Two Helices Against a CoA-Binding Protein: What Each Change Does to the Interface

The target is a CoA-binding protein from Bacteroidota, and the chain here may be one domain of it.

Target sequence: MRTPSGETIVVLGASSKPFRYSYAAVKELAGNGYHVVAIGSTSGMIGDVEIFGSMSPDTKAHTATVYLSPGHQDMYERWLTGGNVKRIIFNPGTENIPLRKKLEEAGVEVIWGCTLVMLSTGGF

The binder is a minibinder of 63 residues, two helices joined by a short loop.

Starting design: MEIERKIRDVITFIINVILGSIIMYKILKGNGELAEEMKKDRKLLKSYVKELIELLEELKKEQ

Here is the predicted structure of the unmutated complex.
């Protein structure tokens, strides 16, 4: 794993529905020893990880992984560009070119990727 | 250079959808709800392939 175990990973667009990619991502991240902060519109649990409707502005993380369509990402832009994460992964269907440009200007590493693929291949 | 970058990005999106769906299939072990997620993946793939075709046609006109 490229990202050290124990790092905090924020999942934006988490879902308690077992067949969603974000559900699987939370499960796999937790199973790999990461501290997962799951943020989603519907409350619930993913294993032992609770889904919160909003994120504390004081939250810091190594990586944010996005499972939100571009139109739902605006509310996180300030946090993402505010020096709170080192890296962001845009999963398939979430790609946001205007936001990527702002993130790169803020020094955030931007990946067009799939978190599950990265975890499976050792590239996370 | 801009159009070549867009083409590279779209190819990356396509590869990630395909590989991601293979991993989800393994995780879900063929559960019935898998069909709904595969339907979404097929829609994304169709959209990305359409975008790739359009970019390739644009590149051909510039040649």
């Amino acid at each position: 794993m490229r990202t050290p175990s124990g790092e905090t990973i924020v999942v934006l667009g988490a879902s308690s529905k077992p067949f969603r990619y974000s559900y699987a991502a939370v499960k796999e991240l937790a199973g790999n020893g990461y501290h997962v902060v799951a943020i989603g519109s519907t409350s619930g649990m993913i294993g032992d990880v609770e889904i919160f409707g909003s994120m504390s502005p004081d939250t810091k993380a190594h990586t944010a992984t996005v499972y939100l369509s571009p139109g739902h990402q605006d509310m996180y832009e300030r946090w993402l560009t505010g020096g709170n994460v080192k890296r962001i992964i845009f999963n398939p269907g979430t790609e946001n070119i205007p936001l990527r440009k702002k993130l790169e200007e803020a020094g955030v590493e931007v990946i067009w990727g799939c978190t599950l693929v990265m975890l499976s291949t050792g590239g996370f | 250079m801009e159009i070549e970058r867009k083409i590279r990005d779209v190819i990356t999106f396509i590869i990630n959808v395909i590989l991601g769906s293979i991993i989800m299939y393994k995780i879900l072990k063929g559960n019935g709800e898998l069909a709904e997620e595969m339907k979404k993946d097929r829609k994304l793939l169709k959209s990305y392939v359409k975008e790739l075709i359009e970019l390739l046609e644009e590149l051909k006109k510039e040649q």

Every structure and every outcome in this talk is computed, not measured, so any effect on binding is a prediction.

Let me show you how the starting design sits. Helix 1 runs across the target with F13 against the target's W112 and E95, V17 on P92, and L19 and I23 on the greasy pair L116 and V117. Further along, M24 touches Y21, A24 and L116, and L28 lies on F19. Helix 2 brings E33 and E37 to F19, with E37 also pairing with R20. Its D41 hydrogen-bonds to Y21, L44 rests on P92 and G93, and Y48 hydrogen-bonds to E95 and to the backbone of G93. So the target offers a hydrophobic surface with charged residues scattered around it. This design is our first incumbent.

The first design makes two changes on helix 2, L34->I and E37->Q. The pair is predicted to improve binding, and it becomes the incumbent. Position 34 has no steady target contact before or after. E37 gives up its salt bridge with R20 and its place on F19, and Q37 lies against Y21 instead, while M24 now reaches F19 and R20. Perhaps a neutral side chain suits the ring of Y21 better than a charged one, but the two changes are not separated.

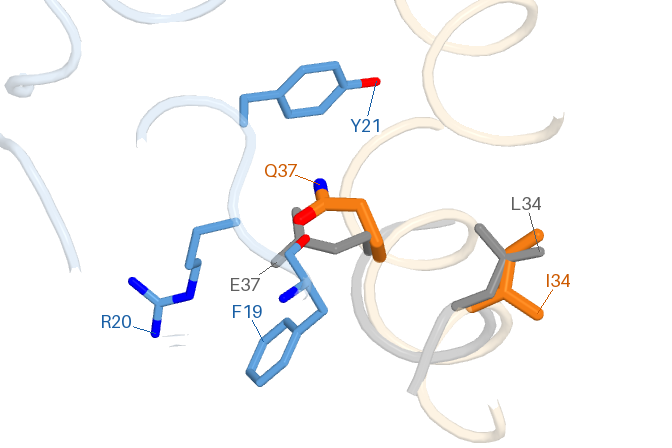
Close-up of E37->Q and L34->I near the target's F19, R20 and Y21, with the old side chains gray, the new ones orange and the target's residues blue. The close-ups each come from a single predicted structure, whose polar contacts are dashed; some don't hold up in repeat predictions, and the text doesn't count them.

Next comes L44->Y, further along helix 2. The modelled interface deteriorates, and the incumbent stays. L44 packs on both P92 and G93; Y44 keeps only G93. The likely reason is size: the bulkier tyrosine seems not to fit the small patch that leucine covers.

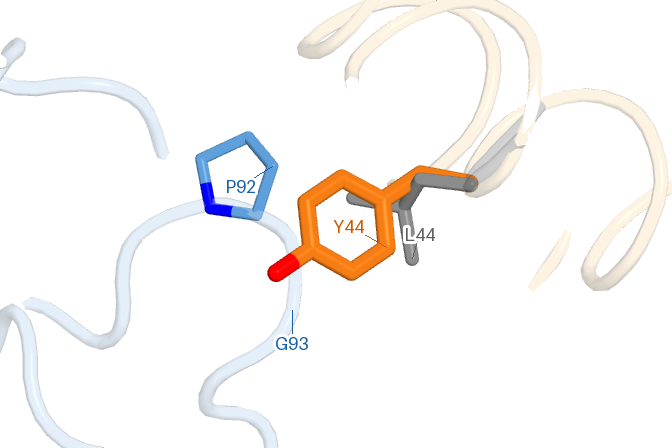
Close-up of L44->Y beside P92 and G93 of the target.

Now E36->D, also on helix 2. Predicted binding is about unchanged, so the incumbent holds its place. Neither side chain has a steady contact with the target, and both carry the same negative charge, which probably accounts for the flat result.

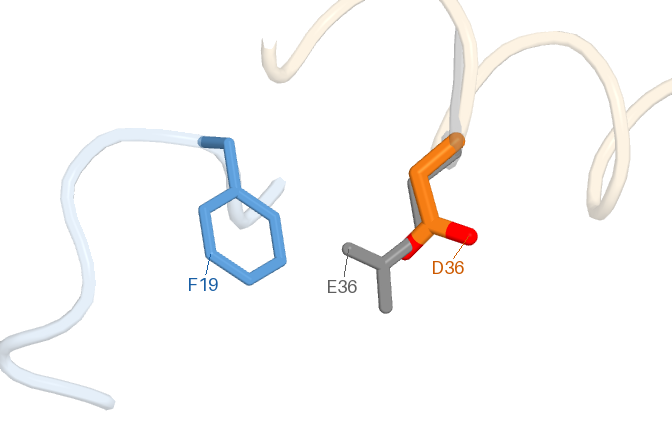
Close-up of E36->D, with the target's F19 drawn.

The following design pairs L28->A at the end of helix 1 with Y48->F on helix 2. Together they are predicted to impair binding, and the incumbent stays. L28 packs on F19, and A28 is too short to hold that contact. Y48 loses its hydroxyl, and with it the hydrogen bonds to E95 and the G93 backbone; F48 only grazes E95. Either loss could matter, and this design cannot say which weighs more.

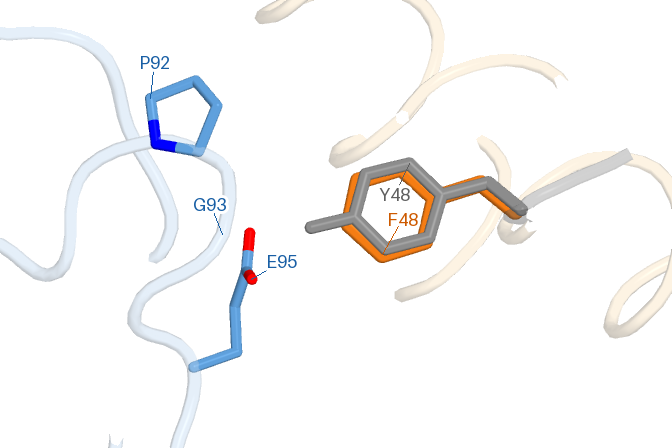
Close-up of Y48->F near P92, G93 and E95 of the target.

Back on helix 1, we try F13->M. It is predicted to strengthen binding, and this design is the new incumbent. F13 lies on E95 and W112. M13 keeps W112 and spreads over N91, P92 and G113, while Y48 now packs on P92 and E95 as well. N16 does lose its hydrogen bond to the W112 backbone. A plausible reading is that methionine's flexible chain follows this uneven surface better than a rigid ring.

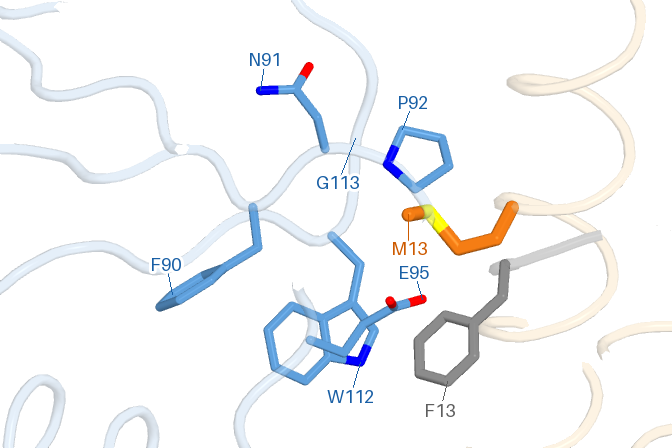
Close-up of F13->M among the target's F90, N91, P92, E95, W112 and G113.

Then G20->Y on helix 1 arrives together with D41->E on helix 2. The predicted loss is large, and the incumbent remains. In the incumbent, the backbone of G20 hydrogen-bonds to Y21, and D41 both bonds to Y21 and packs on it. With the changes, the model no longer settles on a trustworthy placement, so new contacts can't be read. A large tyrosine replacing glycine at a close contact is a reasonable suspect, though D41->E is not cleared.

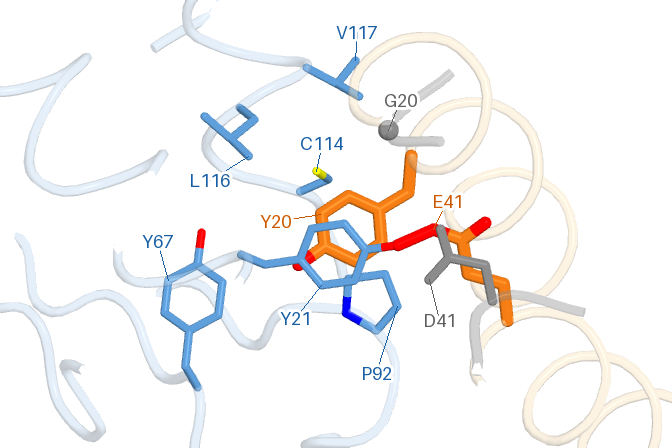
Close-up of G20->Y and D41->E, with the target's Y21, Y67, P92, C114, L116 and V117 drawn.

The next design changes Y48->T, alone. Binding is predicted to weaken greatly, and the incumbent is kept. Y48 packs on P92 and E95 and hydrogen-bonds to E95 and the G93 backbone; T48 has no steady contact at all. M13 also lets go of P92 and G113. New salt bridges, R5 with the target's E104 and D9 with its R100, do not make up for this. Threonine is probably just too small to reach what tyrosine reaches.

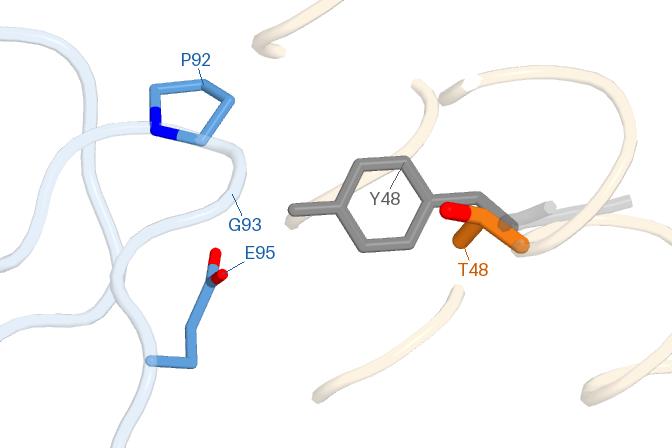
Close-up of Y48->T beside P92, G93 and E95 of the target.

At the start of helix 2 we change E33->G. The modelled interface improves, and the design becomes the incumbent. Yet E33 packs on F19, while G33 hardly meets it, so the contacts by themselves do not explain the gain. One possibility is that a charged side chain earns little from lying against an aromatic ring.

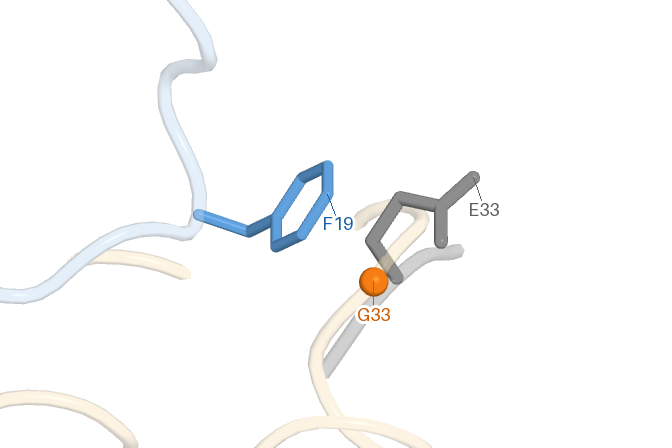
Close-up of E33->G near the target's F19.

K46->E, on helix 2, reverses a charge. The prediction barely moves, and the incumbent stays. Neither residue has a steady target contact, so the swap probably happens too far from the target to matter.

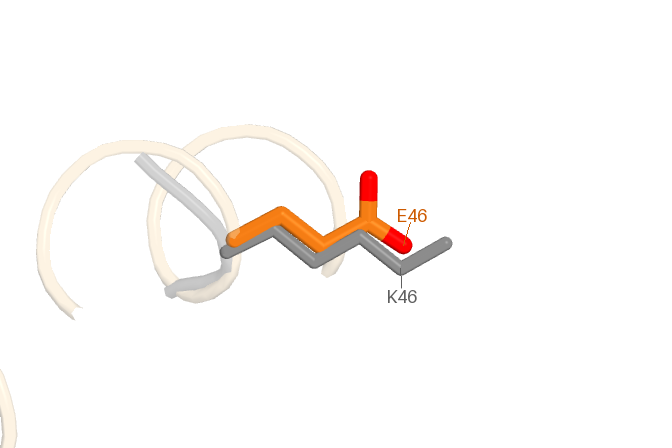
Close-up of K46->E, where no target residue is close enough to be drawn.

Another pair follows: D9->K on helix 1 and Q37->M on helix 2. Predicted binding is about the same, and the incumbent is retained. K9 still packs on W112 and M37 still packs on Y21, although the backbone bond from G20 to Y21 disappears. Lysine and methionine both have long chains that can lie on an aromatic ring, which may be why the pair is tolerated.

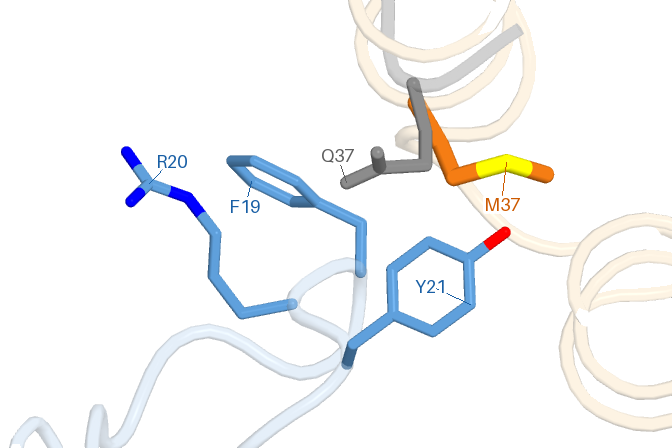
Close-up of Q37->M beside F19, R20 and Y21 of the target.

Now G20->A joins G33->R. This pair is predicted to diminish binding severely, and the incumbent stands. Locally, things look fine: A20 keeps its backbone bond to Y21 and packs on it, and R33 packs on F19. Elsewhere, M13 loses P92 and G113, and M24 loses L116. Perhaps the added bulk shifts the helices, but neither change can be singled out.

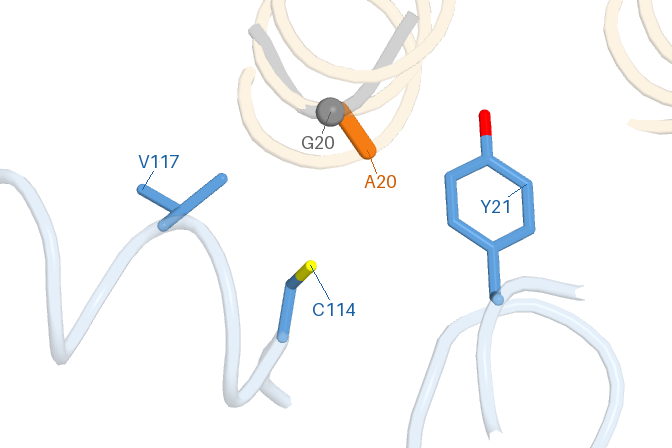
Close-up of G20->A near the target's Y21, C114 and V117.

On helix 1, the next design combines D9->S with M13->L. The result is a predicted loss, so the incumbent carries on. D9 packs on W112, and S9 has no steady contact. M13 covers P92, E95, W112 and G113, whereas L13 keeps only E95 and W112; Y48 also stops packing on P92 and E95. Both new side chains are shorter, which likely costs reach, but the shares stay unknown.

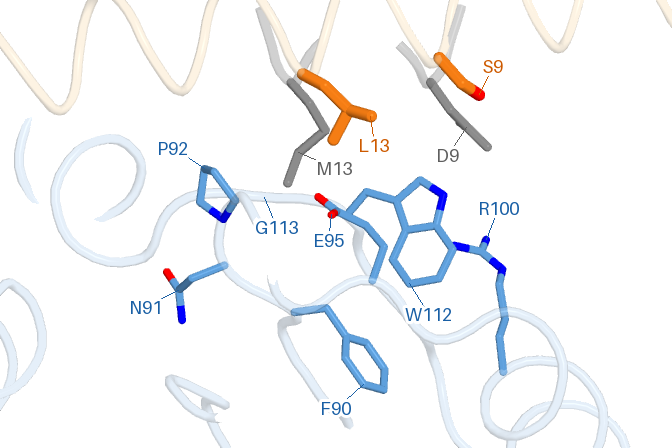
Close-up of M13->L and D9->S, with target residues including P92, E95, R100, W112 and G113.

Here M13->Y on helix 1 is paired with K40->W on helix 2. Binding is predicted to weaken, and the incumbent is unchanged. On paper the contacts look richer: Y13 packs on the same residues plus N91 and hydrogen-bonds to the F90 backbone, and W40 trades a position near the like-charged R20 for packing on Y21. Only Y48's packing on P92 is lost. The contacts don't really explain this result; two bulky rings may simply be hard to accommodate.

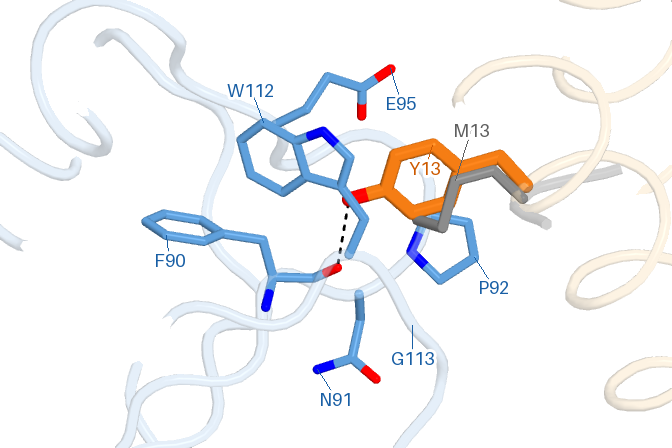
Close-up of M13->Y among F90, N91, P92, E95, W112 and G113 of the target.

M24->F, near the end of helix 1, comes by itself. It is predicted to impair binding, and the incumbent stays in place. F24 keeps F19, Y21, A24 and L116, and adds R20. But the backbones of G20 and S21 both lose their hydrogen bonds to Y21. A plausible inference is that the stiff ring fits only if the helix moves.

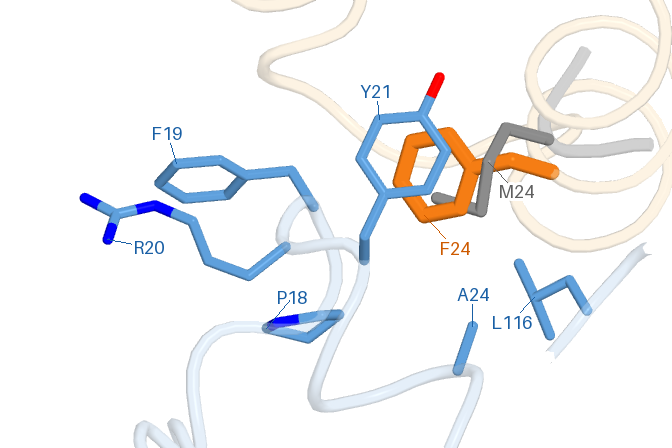
Close-up of M24->F near the target's P18, F19, R20, Y21, A24 and L116.

Near the front of helix 1 we test R5->Y. The modelled interface deteriorates, leaving the incumbent as it was. R5 sits close to the target's R100, a like charge, so removing it might sound helpful. But Y5 finds no steady contact, M13 loses P92 and G113, and Y48 loses its packing on P92. Arginine's positive charge may be worth keeping with the acidic E104 nearby.

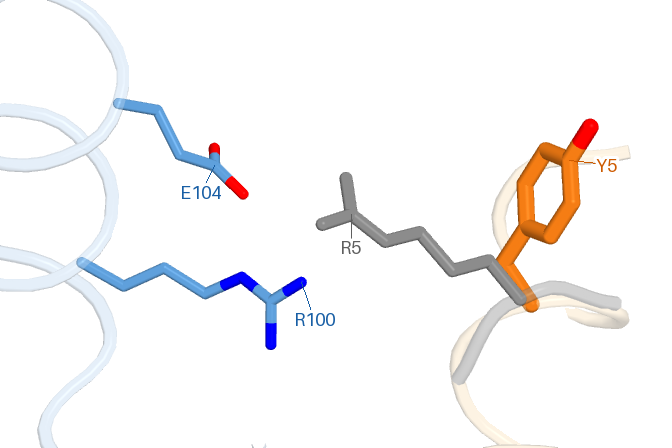
Close-up of R5->Y beside R100 and E104 of the target.

Two methionines on helix 1 change together, M13->L and M24->L. The pair is predicted to diminish binding, and the incumbent is kept. L13 holds E95 and W112 but not P92 or G113. L24 holds only Y21, losing F19, A24 and L116. The backbone bond from G20 to Y21 goes too. Leucine's shorter side chain probably covers less of the surface at both places.

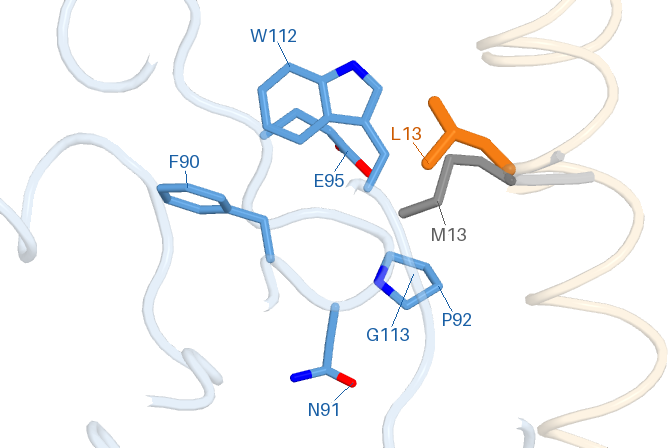
Close-up of M13->L near the target's F90, N91, P92, E95, W112 and G113.

The next design brings M13->F on helix 1 and Q37->N on helix 2. There is a predicted loss, and the incumbent stays. F13 keeps P92, E95 and W112 but drops G113. N37 swaps its packing on Y21 for a hydrogen bond to the F19 backbone. D9 gains a hydrogen bond to W112, and Y48 no longer packs on P92. The rigid ring at 13 may again be the poorer fit, though N37 shares the suspicion.

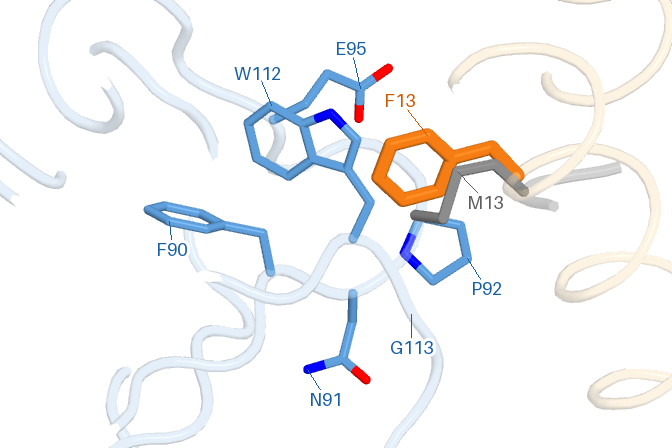
Close-up of M13->F, with F90, N91, P92, E95, W112 and G113 of the target.

N16->V and I23->E, both on helix 1, come as a pair. Predicted binding is essentially level, and the incumbent remains. V16 packs on G113 and C114 just as N16 does. E23 keeps L116 and exchanges V117 for S120, and I27 picks up L116. The largely preserved packing probably explains why so little changes, even with a charge at 23.

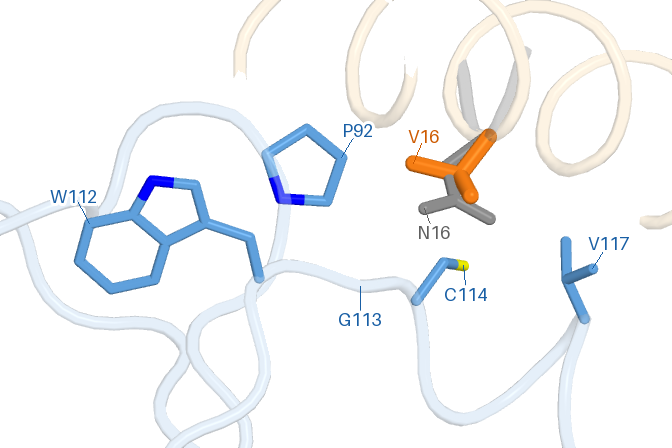
Close-up of N16->V beside the target's P92, W112, G113, C114 and V117.

At the end of helix 1, I27->K is combined with L28->F. Together they are predicted to boost binding, and this design becomes the incumbent. I27 only brushes A24, while K27 packs on E28 and forms a salt bridge with it. F28 stays on F19, as L28 does, and N31 and I34 now join it there. Opposite charges at 27 and ring against ring at 28 both make chemical sense, but the gain belongs to the pair.

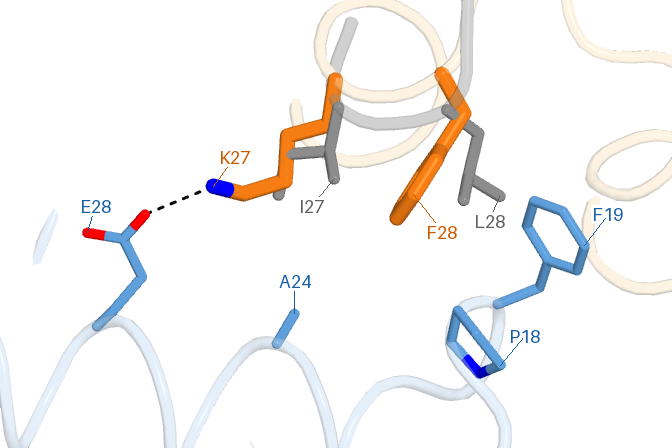
Close-up of L28->F and I27->K near P18, F19, A24 and E28 of the target.

That incumbent is the best design overall, and its predicted gain over the starting design is large. It carries L34->I, E37->Q, F13->M, E33->G, I27->K and L28->F.

Final design: MEIERKIRDVITMIINVILGSIIMYKKFKGNGGIAEQMKKDRKLLKSYVKELIELLEELKKEQ

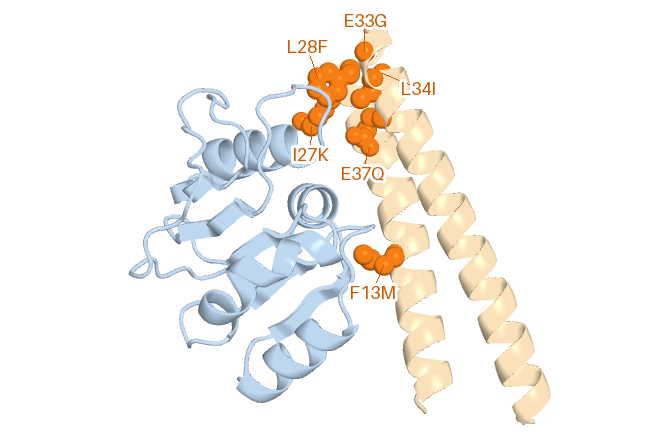
The whole final complex, with the target pale blue, the binder pale orange and the side chains that differ from the start shown as orange spheres.

So what does this target want from a binder? Above all, the predictions favor tyrosine at 48, which can both pack on P92 and E95 and hydrogen-bond to E95 and the G93 backbone. Threonine there, tested alone, is very costly. Beside it, leucine at 44 is favored over tyrosine.

On helix 1, the region around P92, W112 and G113 favors methionine at 13. It beats phenylalanine in a direct swap; leucine, tyrosine and a return to phenylalanine also fare worse, but always with a second change. Methionine at 24 is favored over phenylalanine, and probably over leucine. Arginine at 5 is better kept than replaced by tyrosine.

Around F19 and E28, the predictions favor an aromatic residue at 28 and a positive charge at 27, as a pair. Glycine is preferred to glutamate at 33, and arginine there is doubtful. Facing Y21, position 37 seems to accept glutamine or methionine, while asparagine is less certain. Glycine at 20 and aspartate at 41 look best left alone, since the designs that change them lose heavily, though never through one change alone.

What to avoid, then, is bulk where the helices lie close to the target, and short side chains where reach is needed. Positions 36 and 46, which have no steady target contact, appear free to vary, at least for the changes tried here.